Designing a nanobody against Acetobacter single-stranded DNA-binding protein

Target sequence: MPSVHVLTGHIGKNPEVHTFESGKQKASFSVAVNAGYMKDGEWQDETDWHDVVTFSPELIEKLTANPVKGRLVQVTGPLKPRKYTKQGESSPRTSWETIAFSRASVVFLGGKNTENDGGDNAG

Starting nanobody, numbered sequentially along the chain: QVQLQESGGGLVQAGGSLRLSCAASGTIDNIFWMGWYRQAPGKEREFVAAINSVGNPFYADSVKGRFTISRDNAKNTVYLQMNSLKPEDTAVYYCAVSAFGGDSPDPERYWGQGTQVTVSS

Backbone model:
């Protein structure tokens, strides 16, 4: 059974979309998870940032139909390492990404009930 | 941009209860957490309680078991139920909200004007 990473937090910036030579697309965004905690009687107002990527055309359409910066979401998918080397560096770096496979892998939480009548047709 | 309206402060005898409210307006979907700080005369402002956007609460040790933070997402309102009040709880209580806004990638903090809570012995 593969691992599953579940994130609940706020999208930081609108997703970046990249189109490959084949015409396939990848969308990337980050999710701010509230990691606030008490340490030695002091409140630590901290934010954990998590990277999310998707190759799903249906999910990319969902994420780009309207601005999503700041929206509360739940993201479900495996956590995968990605190795890369920055130009000018000799050592590889590792980034960790949550892979969102389908439209259902990102669920918008909260929001306005007065504007809810348009949400289902994007499906 | 978030605007805050506080209510519920007042005078109460030791052992009594009060319920503070703070209604937020503006960019409601972007609120990262809501909470309460307090400042007694001659002291620094201190953390009391916070509740994040998914409802997980956090408390200062001095108020655990006596205070309960909650939020009503439909009204974008945070509440602080304060039970078993002690004279040392006397302070101005400030609503605080952390929310995404402006050009910063990080959430920014917004403050209410404060409401006085006085606990007499």
């Amino acid at each position: 059974m593969p691992s599953v990473h579940v994130l609940t937090g706020h999208i930081g910036k609108n997703p970046e979309v990249h189109t490959f030579e084949s015409g396939k697309q990848k969308a990337s965004f980050s999710v701010a998870v509230n990691a606030g905690y008490m340490k030695d009687g002091e409140w630590q107002d901290e934010t954990d940032w998590h990277d999310v990527v998707t190759f799903s055309p249906e999910l990319i359409e969902k994420l780009t139909a309207n601005p999503v910066k700041g929206r509360l979401v739940q993201v479900t998918g495996p956590l995968k390492p990605r190795k890369y080397t920055k130009q000018g560096e000799s050592s590889p770096r590792t980034s960790w990404e949550t892979i969102a496979f389908s439209r259902a892998s990102v669920v918008f939480l909260g929001g306005k009930n007065t504007e809810n009548d348009g949400g289902d047709n994007a499906g | 941009q978030v605007q805050l309206q506080e209510s519920g402060g007042g005078l109460v005898q030791a052992g009594g209860s009060l319920r503070l409210s703070c209604a937020a307006s503006g960019t409601i979907d972007n609120i990262f957490w809501m909470g309460w700080y307090r400042q007694a005369p001659g002291k620094e402002r201190e953390f009391v309680a916070a509740i994040n956007s998914v409802g997980n609460p956090f408390y200062a040790d001095s108020v655990k078991g006596r205070f309960t933070i909650s939020r009503d997402n439909a009204k974008n309102t945070v509440y602080l139920q304060m039970n078993s009040l002690k004279p040392e709880d006397t302070a101005v209580y400030y609503c605080a909200v952390s929310a995404f806004g402006g050009d910063s990638p990080d959430p920014e903090r917004y403050w209410g004007q404060g409401t006085q809570v006085t606990v007499s012995s």

All structures and outcomes here are computed predictions, and none comes from an experiment.

1. Problem: The starting nanobody is the working design. What does Ser104→Asp in its CDR3 do?

Solution: Computed binding is essentially unchanged, and the edit is dropped. Either side chain only grazes target Lys69, so the added charge forms no salt bridge.

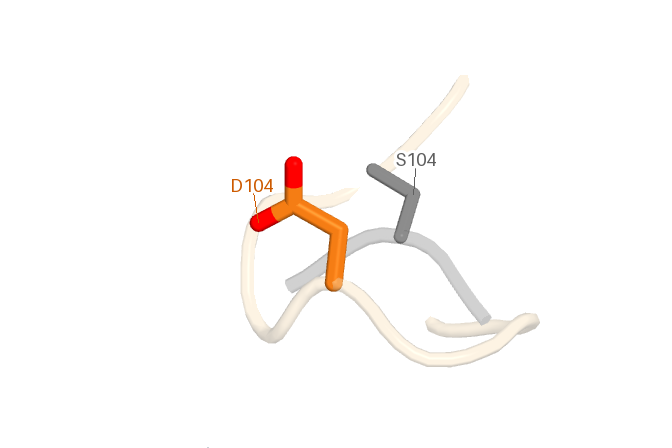
Ser104→Asp, with the old side chain gray and the new one orange; target residues, blue in close-ups, are too distant to appear here. These views use one predicted model apiece and draw its polar contacts as dashes; the text goes by what most predictions agree on, which may be fewer bonds.

2. Problem: What happens with Asn52→Asp + Ser104→Asp, in CDR2 and CDR3?

Solution: The predicted effect is neutral, so neither edit is kept. Asp52 turns a glancing contact with target Asn34 into a hydrogen bond, and binder Asp106 gains one to target Trp49, while Asp104 stays marginal. New hydrogen bonds need not pay, perhaps because they replace bonds to water.

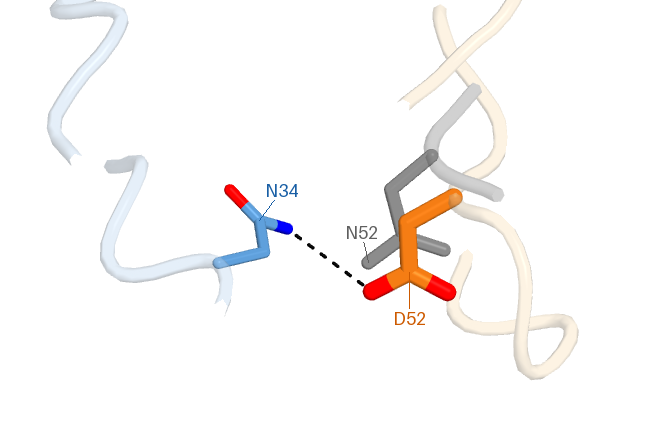
Asn52→Asp beside target Asn34.

3. Problem: How does Asn30→Gly in CDR1 fare?

Solution: The edit is computed to be favorable and joins the working design. Asn30 rested against target Gly70, which glycine hardly reaches, but binder Pro105 now packs on target Gly12. Removing the side chain may let the loops settle more comfortably.

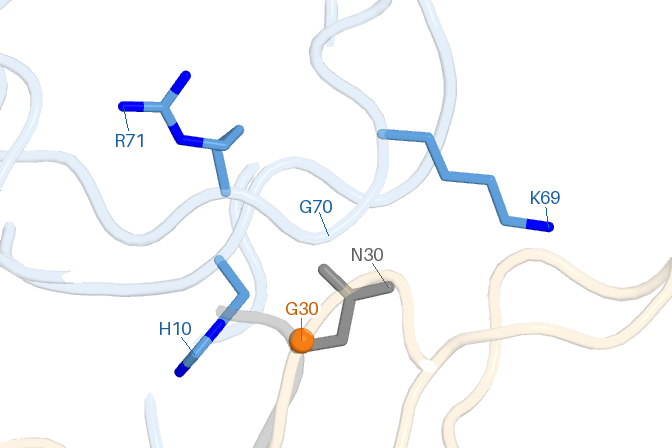
Asn30→Gly with target His10, Lys69, Gly70 and Arg71.

4. Problem: What follows from Phe100→Leu in CDR3?

Solution: Computed binding goes down, and Phe100 stays. Its ring lay against target His10, Ala32 and Gly70, whereas leucine only brushes Ile11, Gly12 and Gly70. A broad, flat side chain probably covers this surface better than a branched one.

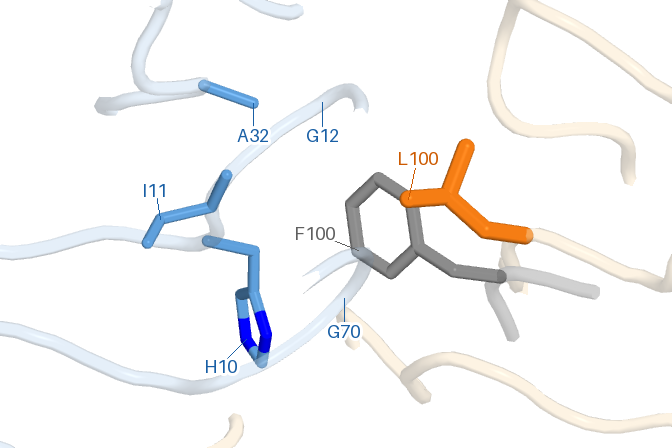
Phe100→Leu with target His10, Ile11, Gly12, Ala32 and Gly70.

5. Problem: What is the effect of Phe32→Arg in CDR1?

Solution: The prediction is about level, so Phe32 stays. Phenylalanine packed on target His10, Ala32, Val33, Asn34 and Thr47. Arginine keeps the His10 contact, hydrogen-bonds to Asn34 and Thr47, and forms a salt bridge with Asp45. These polar links seem to offset the lost packing.

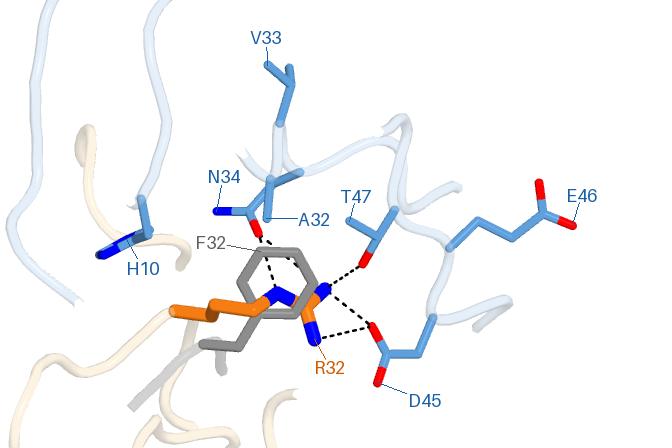
Phe32→Arg with target His10, Ala32, Val33, Asn34, Asp45 and Thr47.

6. Problem: And Phe32→Met?

Solution: Computed binding holds steady, and the edit is not adopted. Methionine packs on target His10, Ala32 and Asn34 but gives up Val33 and Thr47. A flexible hydrophobic chain can apparently stand in for the ring.

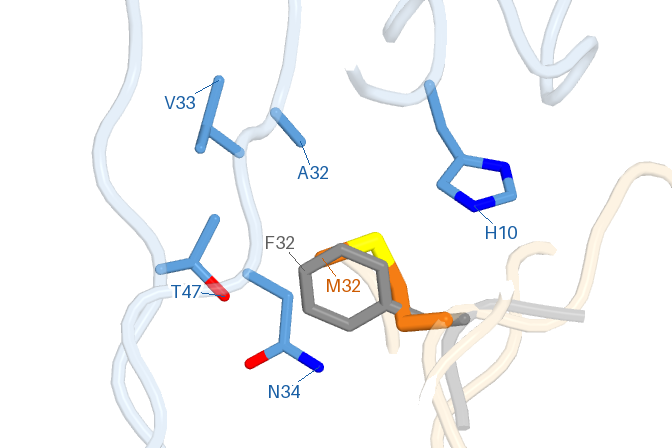
Phe32→Met with target His10, Ala32, Val33, Asn34 and Thr47.

7. Problem: What does Pro105→Thr in CDR3 do?

Solution: It is predicted to destabilize the complex greatly, so Pro105 stays. Proline sat on target Gly12, while threonine leans on Lys13. The Gly12 contact also vanished harmlessly in designs 5 and 6, so the likelier cost is losing proline's restraint on the loop backbone.

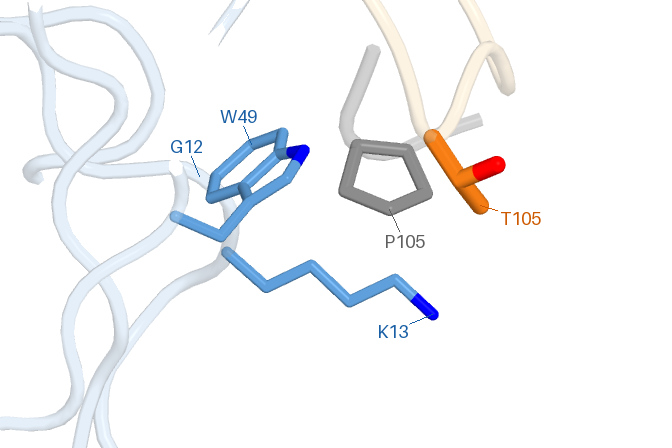
Pro105→Thr with target Gly12, Lys13 and Trp49.

8. Problem: How does Ser53→Ala + Asp103→Gly, in CDR2 and CDR3, compare?

Solution: The pair brings a predicted loss and is discarded. Ser53 packed against target His10 and hydrogen-bonded to it; alanine, lacking the hydroxyl, rests on Leu72 instead. Gly103 loses aspartate's faint contact with target Lys69. The missing hydrogen bond is a plausible cause, but the edits are not separated.

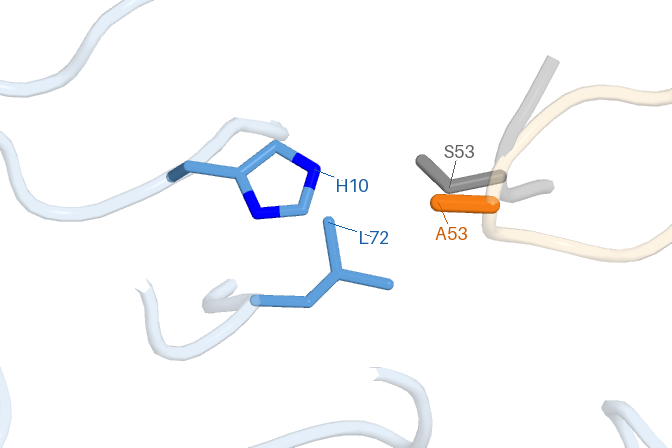
Ser53→Ala with target His10 and Leu72.

9. Problem: What about Ser53→Thr?

Solution: The predicted effect is strongly negative, and Ser53 stays. Threonine has a hydroxyl yet loses the bond to target His10, only skimming it and Leu72. Binder Phe32 also slips off target Val33, Asn34 and Thr47. The extra methyl group probably keeps the hydroxyl from its place.

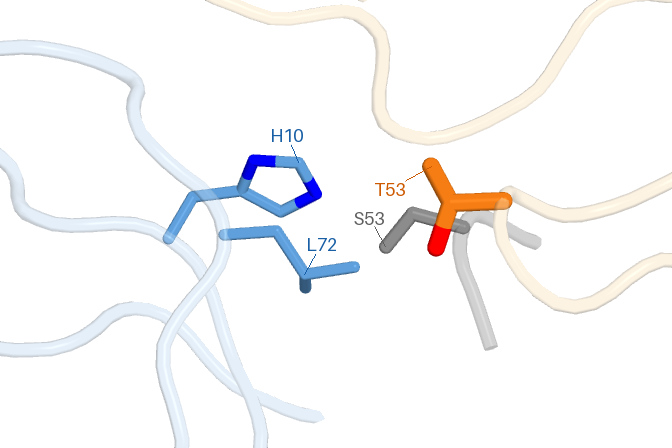
Ser53→Thr with target His10 and Leu72.

10. Problem: What comes of Gly102→Arg in CDR3?

Solution: The edit is computed to be unfavorable and is dropped. The backbone hydrogen bond to target Lys69 survives, but arginine adds no contact. The loop may need glycine's flexibility, or a positive charge may be unwelcome near the lysine.

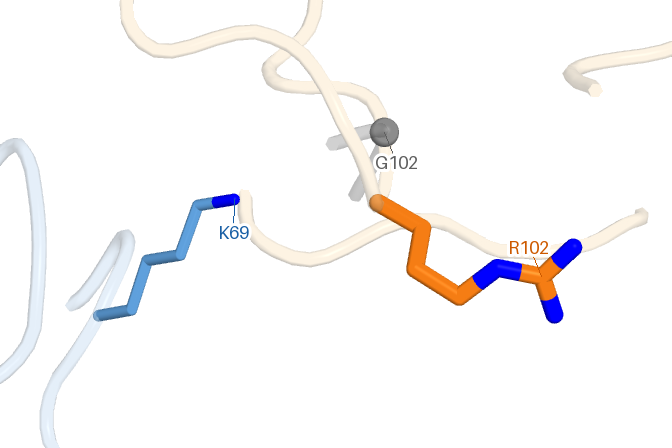
Gly102→Arg beside target Lys69.

11. Problem: How does Ser53→Ala + Phe58→Leu, both in CDR2, fare?

Solution: The result is a large predicted loss, and both edits are dropped. Ser53 had bonded to target His10, and Phe58 had packed on target Met38 and Trp43. The variant cannot be placed reliably on the target, so its contacts and each edit's share are unknown.

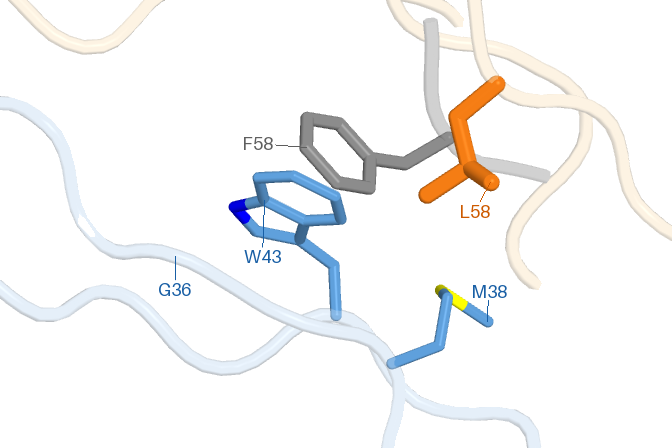
Phe58→Leu with target Gly36, Met38 and Trp43.

12. Problem: What does Phe32→Trp do?

Solution: Computed binding goes down sharply, so Phe32 stays. No trustworthy binding arrangement emerges. Since slender arginine and methionine were tolerated, the rigid double ring is probably too bulky for the space among target His10, Ala32 and Asn34.

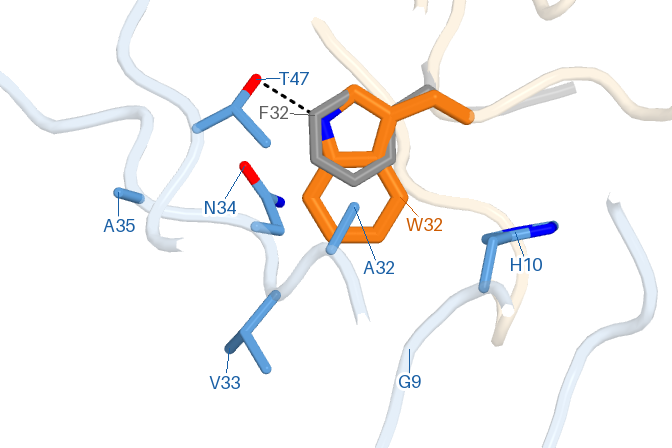
Phe32→Trp with target His10, Ala32, Val33, Asn34 and Thr47.

13. Problem: What is the effect of Asn52→Asp + Ser98→Lys, in CDR2 and CDR3?

Solution: The pair is predicted to stabilize the complex, and both edits enter the working design. Asp52 packs against and hydrogen-bonds to target Asn34, which asparagine scarcely reached. Ser98 had no lasting contact, but the longer, positive lysine packs on target Asp45 and forms a salt bridge with it. Design 2 contained Asp52 without a gain, which hints at Lys98, though neither edit is tested alone.

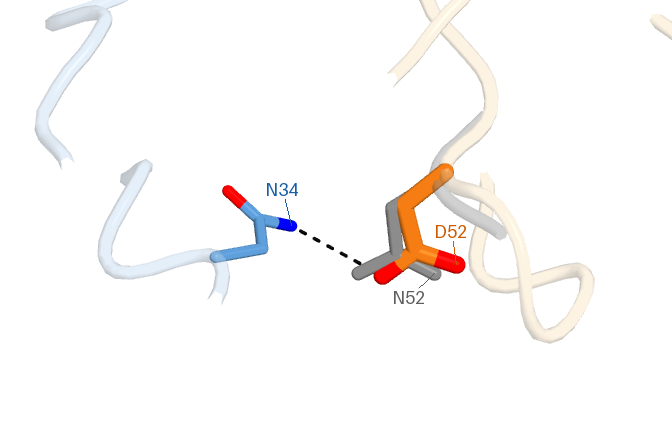
Asn52→Asp beside target Asn34.

14. Problem: What happens with Ser53→Ala + Asp106→Gly, in CDR2 and CDR3?

Solution: The pair is computed to be highly unfavorable and is discarded. Alanine keeps the packing on target Leu72 but loses serine's hold on His10. Position 106 grazes target Trp49 before and after. This fits a need for Ser53, although Gly106 could also loosen CDR3.

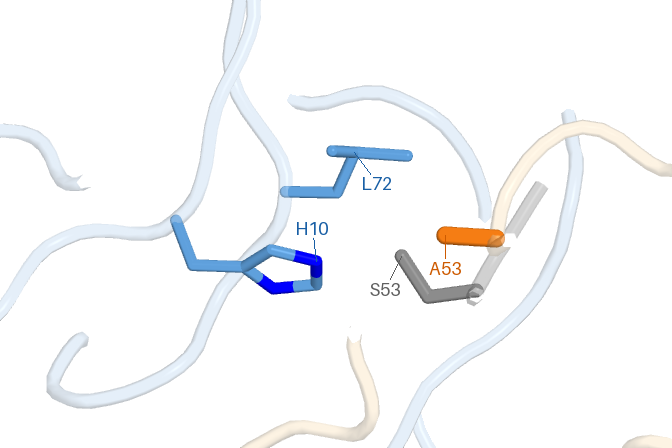
Ser53→Ala with target His10 and Leu72.

15. Problem: How does Gly101→Ala in CDR3 compare?

Solution: There is no clear predicted gain or loss, so Gly101 stays. Glycine made no stable contact, and alanine merely brushes target Lys69. The methyl group seems to fit without contributing.

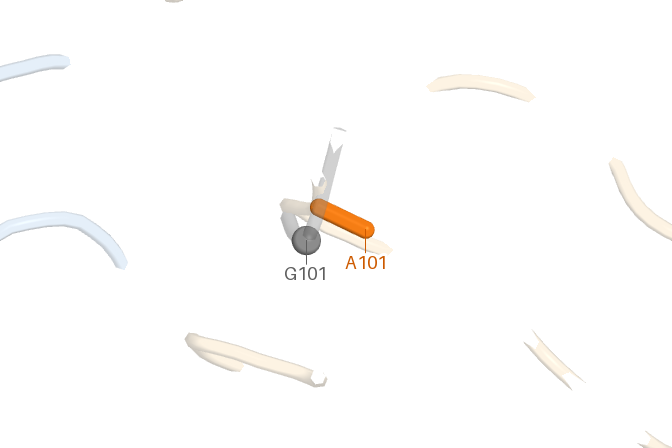
Gly101→Ala, with no target residue near enough to draw.

16. Problem: What follows from Ile31→Pro in CDR1?

Solution: Computed binding goes far down, and Ile31 stays. Both residues hardly contact target His10, but their neighbors shift: binder Asp29 moves its salt bridge from target Lys69 to Arg71, and binder Phe32 leaves target Val33. Proline, which restricts the backbone and lacks an amide hydrogen, probably reshapes CDR1.

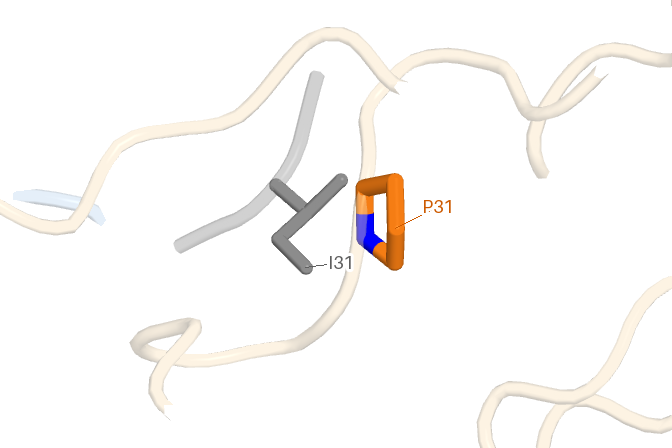
Ile31→Pro, with no target residue near enough to draw.

17. Problem: What does Phe32→Tyr + Arg109→Tyr, in CDR1 and CDR3, do?

Solution: The predicted effect is negative, and neither edit is kept. Tyr32 retains most of phenylalanine's packing and hydrogen-bonds to target Thr47 and the backbone of Val33 and Asn34. Tyr109 replaces the salt bridge to target Asp45 with packing and a hydrogen bond. Losing the charge pair may outweigh the new bonds, but either edit could be responsible.

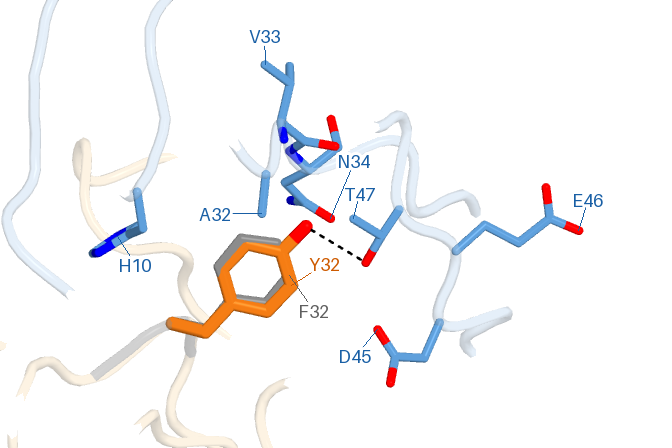
Phe32→Tyr with target His10, Ala32, Val33, Asn34 and Thr47.

The best overall is design 13, carrying Asn30→Gly + Asn52→Asp + Ser98→Lys. It shows a large predicted gain over the start, with a confidently modelled interface.

Final sequence: QVQLQESGGGLVQAGGSLRLSCAASGTIDGIFWMGWYRQAPGKEREFVAAIDSVGNPFYADSVKGRFTISRDNAKNTVYLQMNSLKPEDTAVYYCAVKAFGGDSPDPERYWGQGTQVTVSS

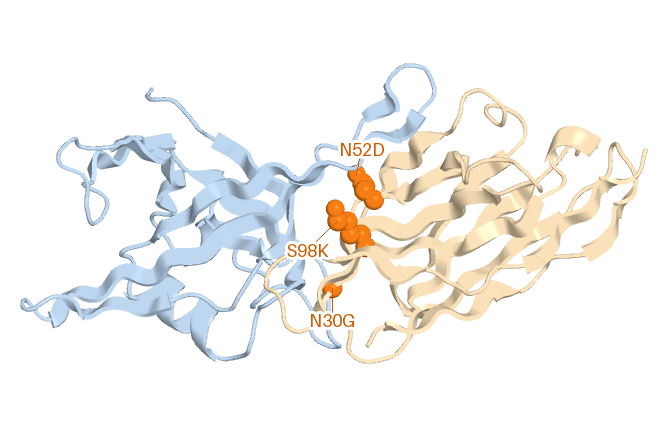
The final complex, with the target pale blue, the binder pale orange and the changed side chains as orange spheres.

The predictions favor a binder that covers the target's strand surface around His10 and Ala32 with Phe100 and Phe32, and offers His10 the small hydroxyl side chain of Ser53. Methionine or arginine also serves at binder position 32. They favor positive Lys98 and Arg109 beside target Asp45, with Asp52 bonding to target Asn34. In the final model, binder Phe47 and Phe58 pack on target Trp43, while binder Asp29 and the CDR3 backbone hold target Lys69.

The binder's loops are predicted to do best with glycine at 30 and 102 and proline at 105. The edits to avoid are proline at 31, tryptophan at 32, threonine at 53, leucine at 100, arginine at 102 and threonine at 105. Alanine at 53 is also suspect, since every pair containing it brings a predicted loss.